The target is aryl-sulfate sulfotransferase from Phyllobacteriaceae.

Target sequence: MNGPAGPAPQSGSPQSGSIVRKRSISIRGHATSFSLEDAFFEIVEAIARQRGISLAALVAEIDDNRDKRANLSSALRLHALEWVKSGGRIEE

Starting binder sequence: PSPLELRIESLIAELKIEAEKVPSGKYAVKIAKAAFEIFKAQGDLEKNIKEIQEVIEALKAQQ

Here is the predicted structure of the unmutated complex.
């Protein structure tokens, strides 16, 4: 019996969420790139959707407020982790 | 597998049980698995244990 899911490879990648991908976005007219694991990127996208802003706007906000000792990728991971710990709610 | 890796696998199993009880749980499991692979490669598994324990407690508090 065929499932409704497409031909997604079941092989899966036991670490598919840990695969790092380079991503590029435009922030205020400047190209910005960062490397982020799929699991974390998916959450950053969800946060932006929940807030009703673009992914670029969320990344810009995090970049502007990050501790200068942490690179952008680390700040994004931390933001995603904090969002999960809060139950998927934004505390402002 | 090392004793720390076995402990983390057990914690991820506990996390999966708690994750089914709250809407954010699917993201918690994805993050915990991704973090395990990263910290395993870096040899920093004690930090991973602490983080997973904190996520488990956070999910329990949402119940």

All structures and binding effects described here are computed predictions, not measurements.

## Mutant 1: position 54

Changing E to D at position 54, in the binder's third helix, leaves predicted binding about the same. The starting design has no reliable placement on the target, and the shorter acid only grazes target K85. The start remains the incumbent, meaning the best design so far, on which each mutant is built.

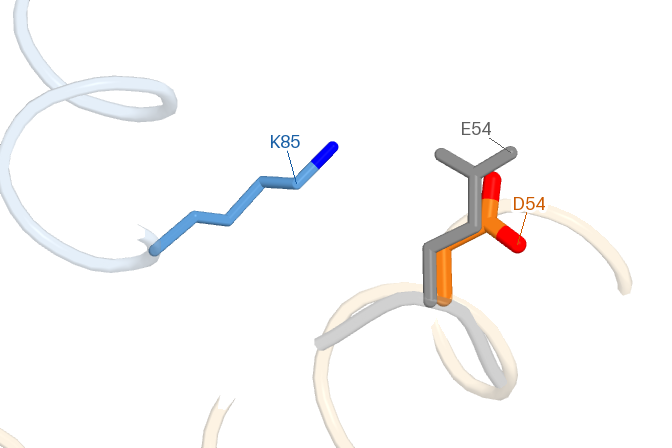
E to D at position 54 beside target K85, with the old side chain gray, the new one orange and target residues blue. These views use one predicted model apiece and draw its polar contacts as dashes; the text follows the consensus of the predictions, so the two can differ.

## Mutant 2: position 35

With A to N at position 35, in helix 2, the modelled interface improves greatly. The new amide makes only glancing contact with target F40, too little to explain so large a gain. This mutant becomes the incumbent.

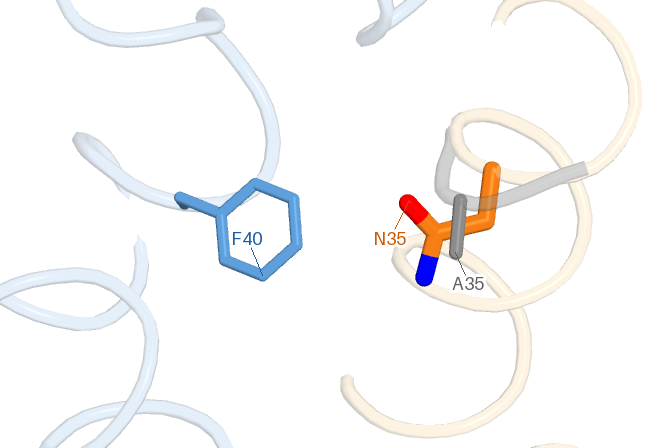
A to N at position 35, with target F40.

## Mutant 3: positions 27 and 58

Combining Y to F at position 27 (helix 2) with A to L at position 58 (helix 3) is predicted to impair binding severely. In the incumbent, Y27 lies against target I43 and W83, and A58 against target K85. The mutant cannot be placed reliably, and this comparison does not separate the two mutations. Both are dropped.

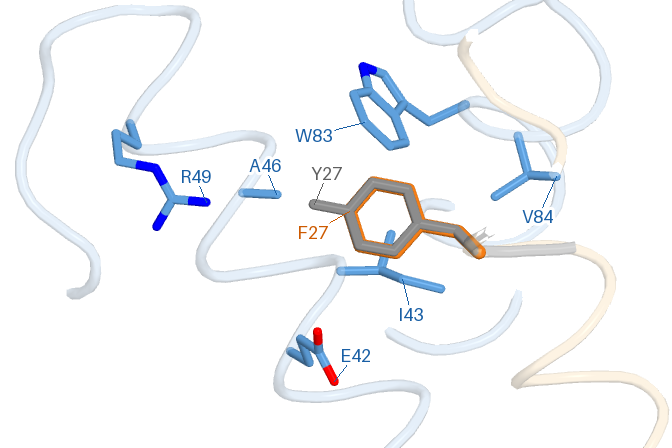
Y to F at position 27, overlaid on the incumbent's pose, with target E42, I43, A46 and W83.

## Mutant 4: position 54

The modelled interface holds steady with E to Q at position 54. A salt bridge to target K85 becomes a hydrogen bond, suggesting that a neutral polar partner serves this lysine about as well as an acid. The incumbent keeps E54.

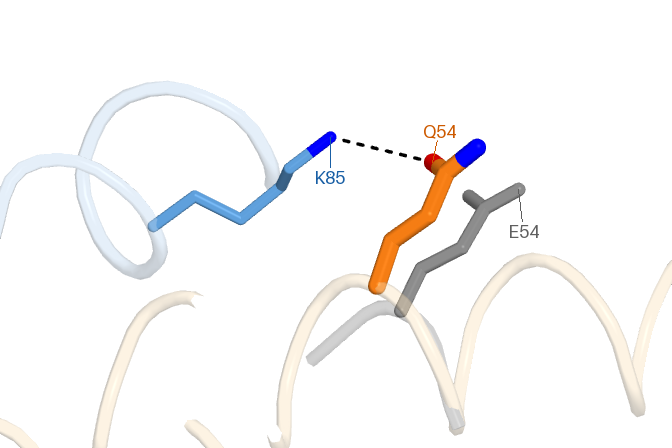
E to Q at position 54, with target K85.

## Mutant 5: position 62

Mutating Q to G at position 62, at the end of helix 3, makes little difference to predicted binding. Q62 hydrogen-bonds to the backbone of target K85 and touches S86 and G87, whereas glycine holds no lasting contact. Gains elsewhere may compensate: binder V22 meets target G87, binder S24 forms a main-chain hydrogen bond with it, and binder N35 settles against target F40. Q62 stays.

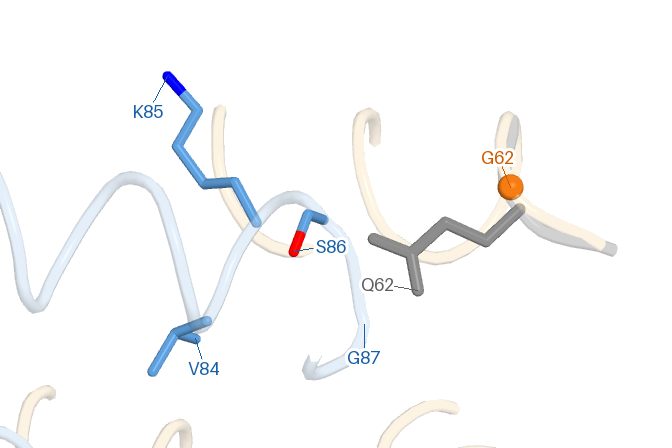
Q to G at position 62, with target V84, K85, S86 and G87.

## Mutant 6: position 24

S to V at position 24, in the loop before helix 2, is predicted to improve binding. Serine hydrogen-bonds to the backbone of target V84 and touches G87; valine rests against W83, V84 and G87. Binder I31 also gains target A39 and L81, and binder N35 gains target F40. Nonpolar packing appears to outweigh the lost hydrogen bond, and V24 is carried forward.

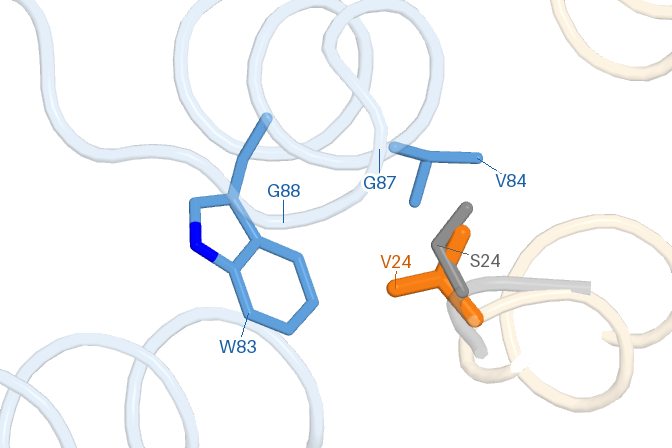
S to V at position 24, with target W83, V84, G87 and G88.

## Mutant 7: positions 37 and 55

When E to H at binder position 37 (helix 2) accompanies V to L at position 55 (helix 3), the modelled interface improves. Histidine touches target S18, as glutamate did. Position 55 shifts from target K85 to L81, a natural hydrophobic partner for leucine. Binder I31 exchanges target A39 for V84, while binder N35 and I38 loosen from target F40 and E37, respectively. Neither mutation can be credited alone, and both join the incumbent.

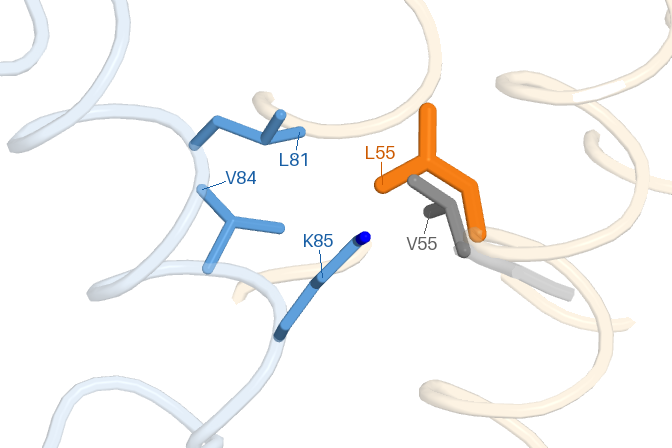
V to L at position 55, with target L81, V84 and K85.

## Mutant 8: position 30

After K to Y at position 30, in helix 2, the modelled interface deteriorates. Lysine lies along target E42 and forms a salt bridge with it, while tyrosine contacts target A39 instead. Loss of the charge pair is the likely cost, and K30 is retained.

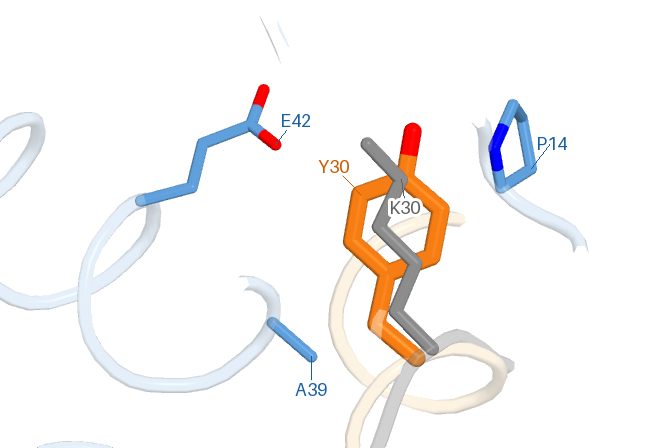
K to Y at position 30, with target P14, A39 and E42.

## Mutant 9: position 34

A to L at position 34, in helix 2, is predicted to impair binding sharply. Alanine sits against target S18. Leucine additionally reaches target E37 and F40, but binder Y27 loses target E42. The larger side chain probably disturbs the seating of the helix despite its added contacts. A34 stays.

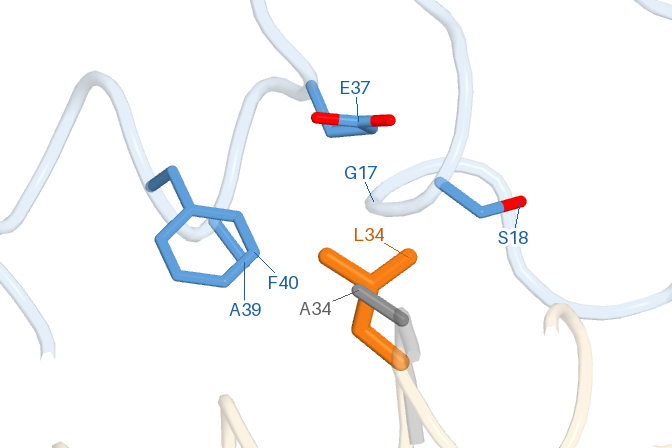
A to L at position 34, with target S18, E37 and F40.

## Mutant 10: position 27

On its own, Y to F at position 27 leaves the modelled interface essentially unchanged. The ring still covers target E42, I43 and W83 and adds A46, so the hydroxyl seems dispensable. This points to leucine at position 58 as the problem in mutant 3, although the backgrounds differ and that mutation is not tested alone. The incumbent keeps Y27.

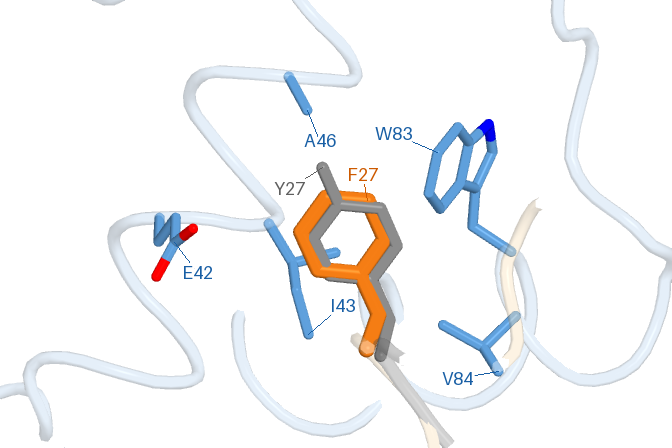
Y to F at position 27, with target E42, I43, A46 and W83.

## Mutant 11: position 28

With A to L at position 28, in helix 2, the modelled interface deteriorates severely. Alanine only brushes target V84, yet the leucine mutant has no dependable binding pose. There may be too little room here for a larger side chain, and the mutation is discarded.

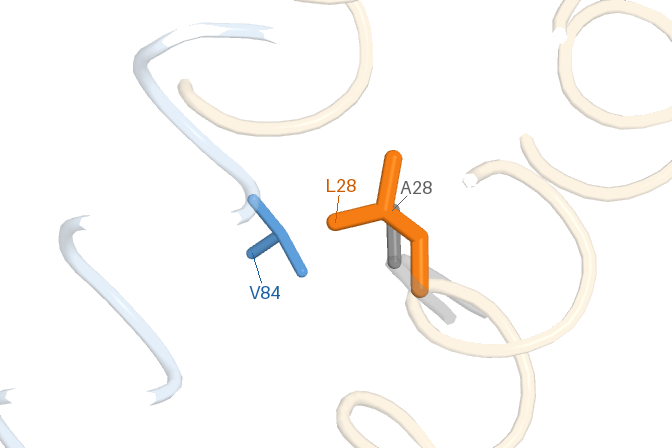
A to L at position 28, with target V84.

## Mutant 12: position 55

Changing L to Y at position 55 is predicted to impair binding greatly. Tyrosine keeps target L81 and adds K85, but binder I31 loses target L81 and binder Y27 loses target E42. The bulky ring on helix 3 may be displacing helix 2 from its partners. L55 is retained.

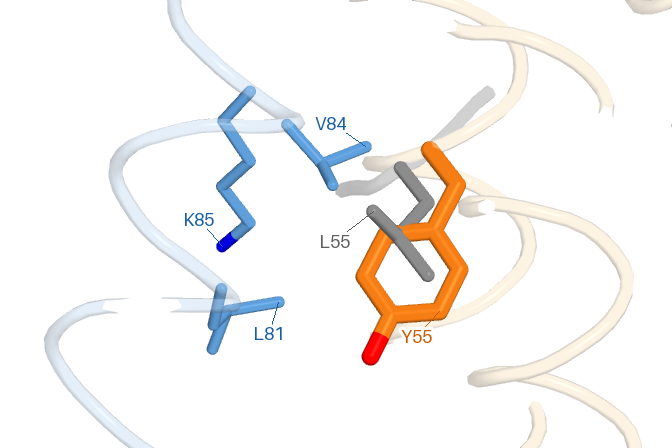
L to Y at position 55, with target L81, V84 and K85.

## Mutant 13: position 55

L to I at position 55 is about neutral for predicted binding. Both isomers lean on target L81, consistent with a site that suits a medium-sized aliphatic side chain regardless of its branching. The incumbent is unchanged.

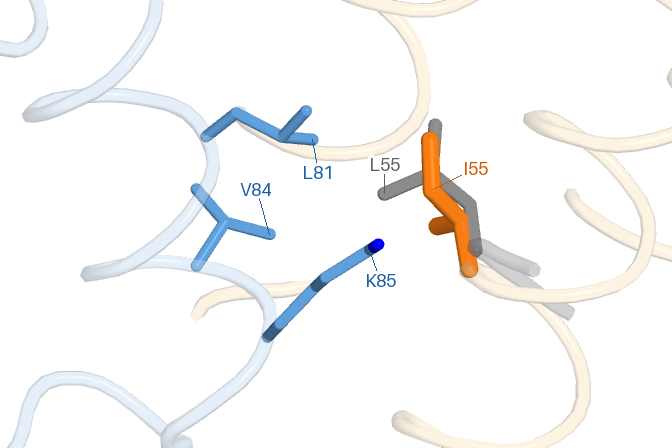
L to I at position 55, with target L81, V84 and K85.

## Mutant 14: position 28

A to W at position 28 causes a large deterioration of the modelled interface. Where alanine skims target V84, tryptophan hydrogen-bonds to its backbone and presses on V84 and K85. However, binder V24 loses target V84, binder Y27 loses target E42, and the salt bridge from binder E54 to target K85 breaks. As with leucine, excess bulk is the probable cause. A28 stays.

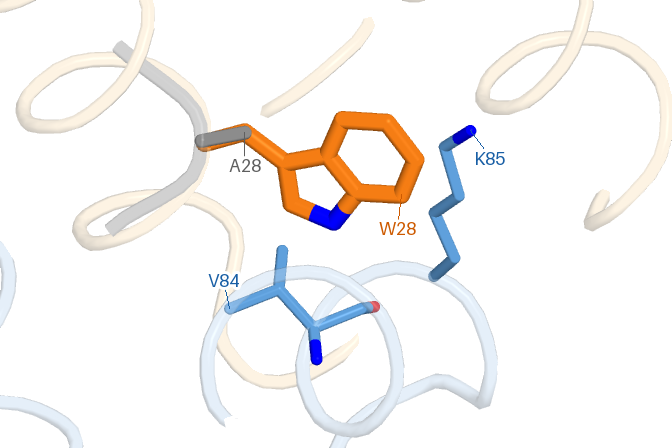
A to W at position 28, with target V84 and K85.

## Mutant 15: position 24

With V to Y at position 24, predicted binding is much the same. Tyrosine keeps target W83 and G87 and exchanges V84 for G88, while binder I38 and L55 gain target E37 and K85, respectively. This loop position apparently has room for a ring, but the incumbent retains valine.

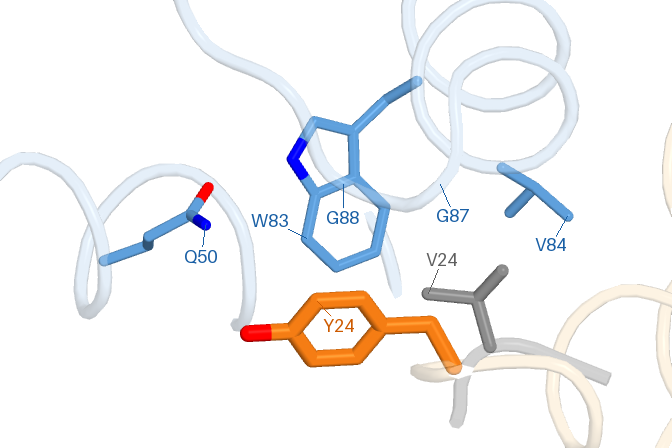
V to Y at position 24, with target W83, V84, G87 and G88.

## Mutant 16: position 38

Mutating I to R at position 38, in helix 2, improves the modelled interface. Isoleucine scarcely reaches target E37 and F40. Arginine forms a salt bridge with target E37 and lies against target R77, and binder A34 now meets target E37 and F40. These gains seem to outweigh any repulsion between the neighboring arginines. R38 is carried forward.

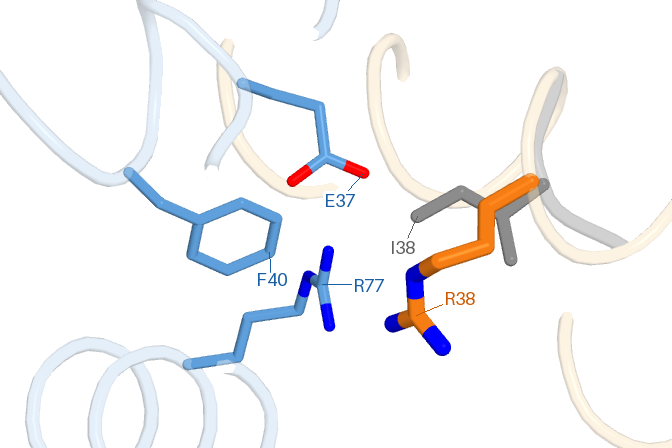
I to R at position 38, with target E37, F40 and R77.

## Mutant 17: position 31

I to Q at position 31, in helix 2, is predicted to impair binding severely. Isoleucine nestles among target F40, I43, L81 and V84, whereas the glutamine mutant cannot be positioned with confidence. Burying a polar amide in this hydrophobic patch is probably too costly. I31 is kept.

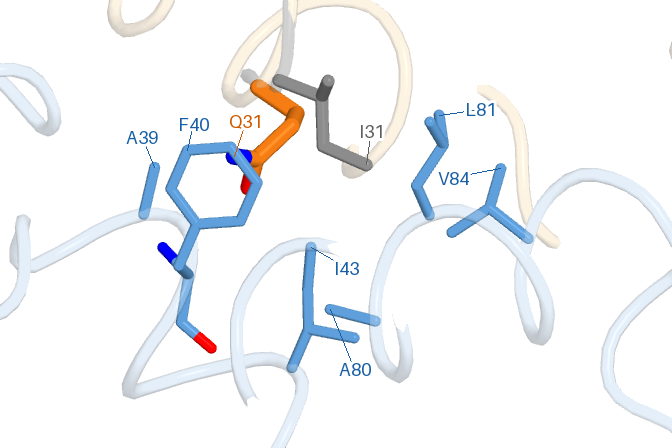
I to Q at position 31, overlaid on the incumbent's pose, with target F40, I43, L81 and V84.

## Mutant 18: position 51

E to T at position 51, in helix 3, leaves predicted binding level with the incumbent's. Glutamate has no persistent target contact, and threonine reaches target L81 without evident benefit. The mutation is not adopted.

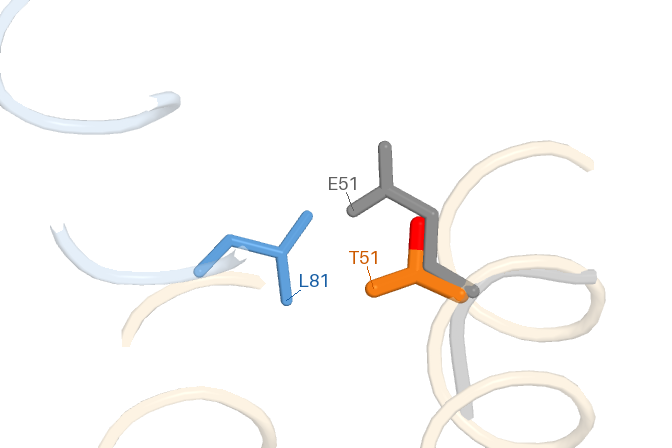
E to T at position 51, with target L81.

## The best design and what the predictions favor

Mutant 16 ranks best overall, with a confidently modelled interface that is greatly improved over the start. It carries S to V at position 24, A to N at position 35, E to H at position 37, I to R at position 38 and V to L at position 55.

Final binder sequence: PSPLELRIESLIAELKIEAEKVPVGKYAVKIAKANFHRFKAQGDLEKNIKEIQELIEALKAQQ

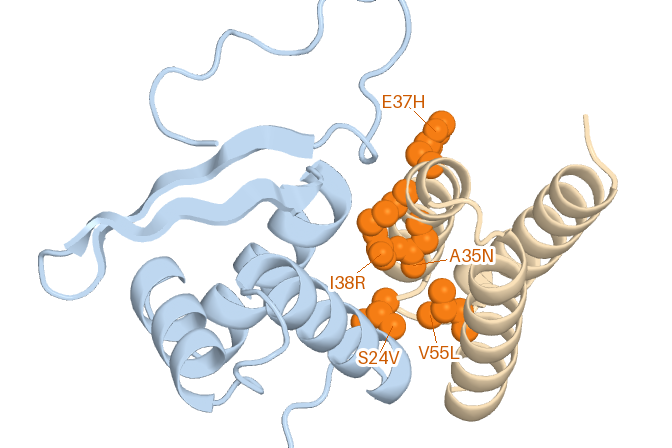
The final complex, with the target pale blue, the binder pale orange and side chains that differ from the start as orange spheres.

The predictions favor a hydrophobic center, with binder I31 against target F40, I43, L81 and V84. Around it, they favor an aromatic ring (Y or F) at position 27 against target I43 and W83, an aliphatic side chain (L or I) at position 55 against target L81, and V or Y at position 24 beside target W83.

Complementary charges flank this center, with binder K30 pairing with target E42 and binder R38 with target E37. Position 54 accepts E or Q opposite target K85, and positions 51 and 62 tolerate the substitutions tried. Binder N35 is strongly favored over alanine for reasons the contacts leave unclear, while binder H37, against target S18, is supported only in combination with L55.

The predictions argue against a polar side chain at position 31, tyrosine at positions 30 or 55, and bulky replacements for alanine at positions 28, 34 and probably 58. At these alanines, staying small appears to preserve the surrounding interface, which matters more than any contacts a larger side chain adds.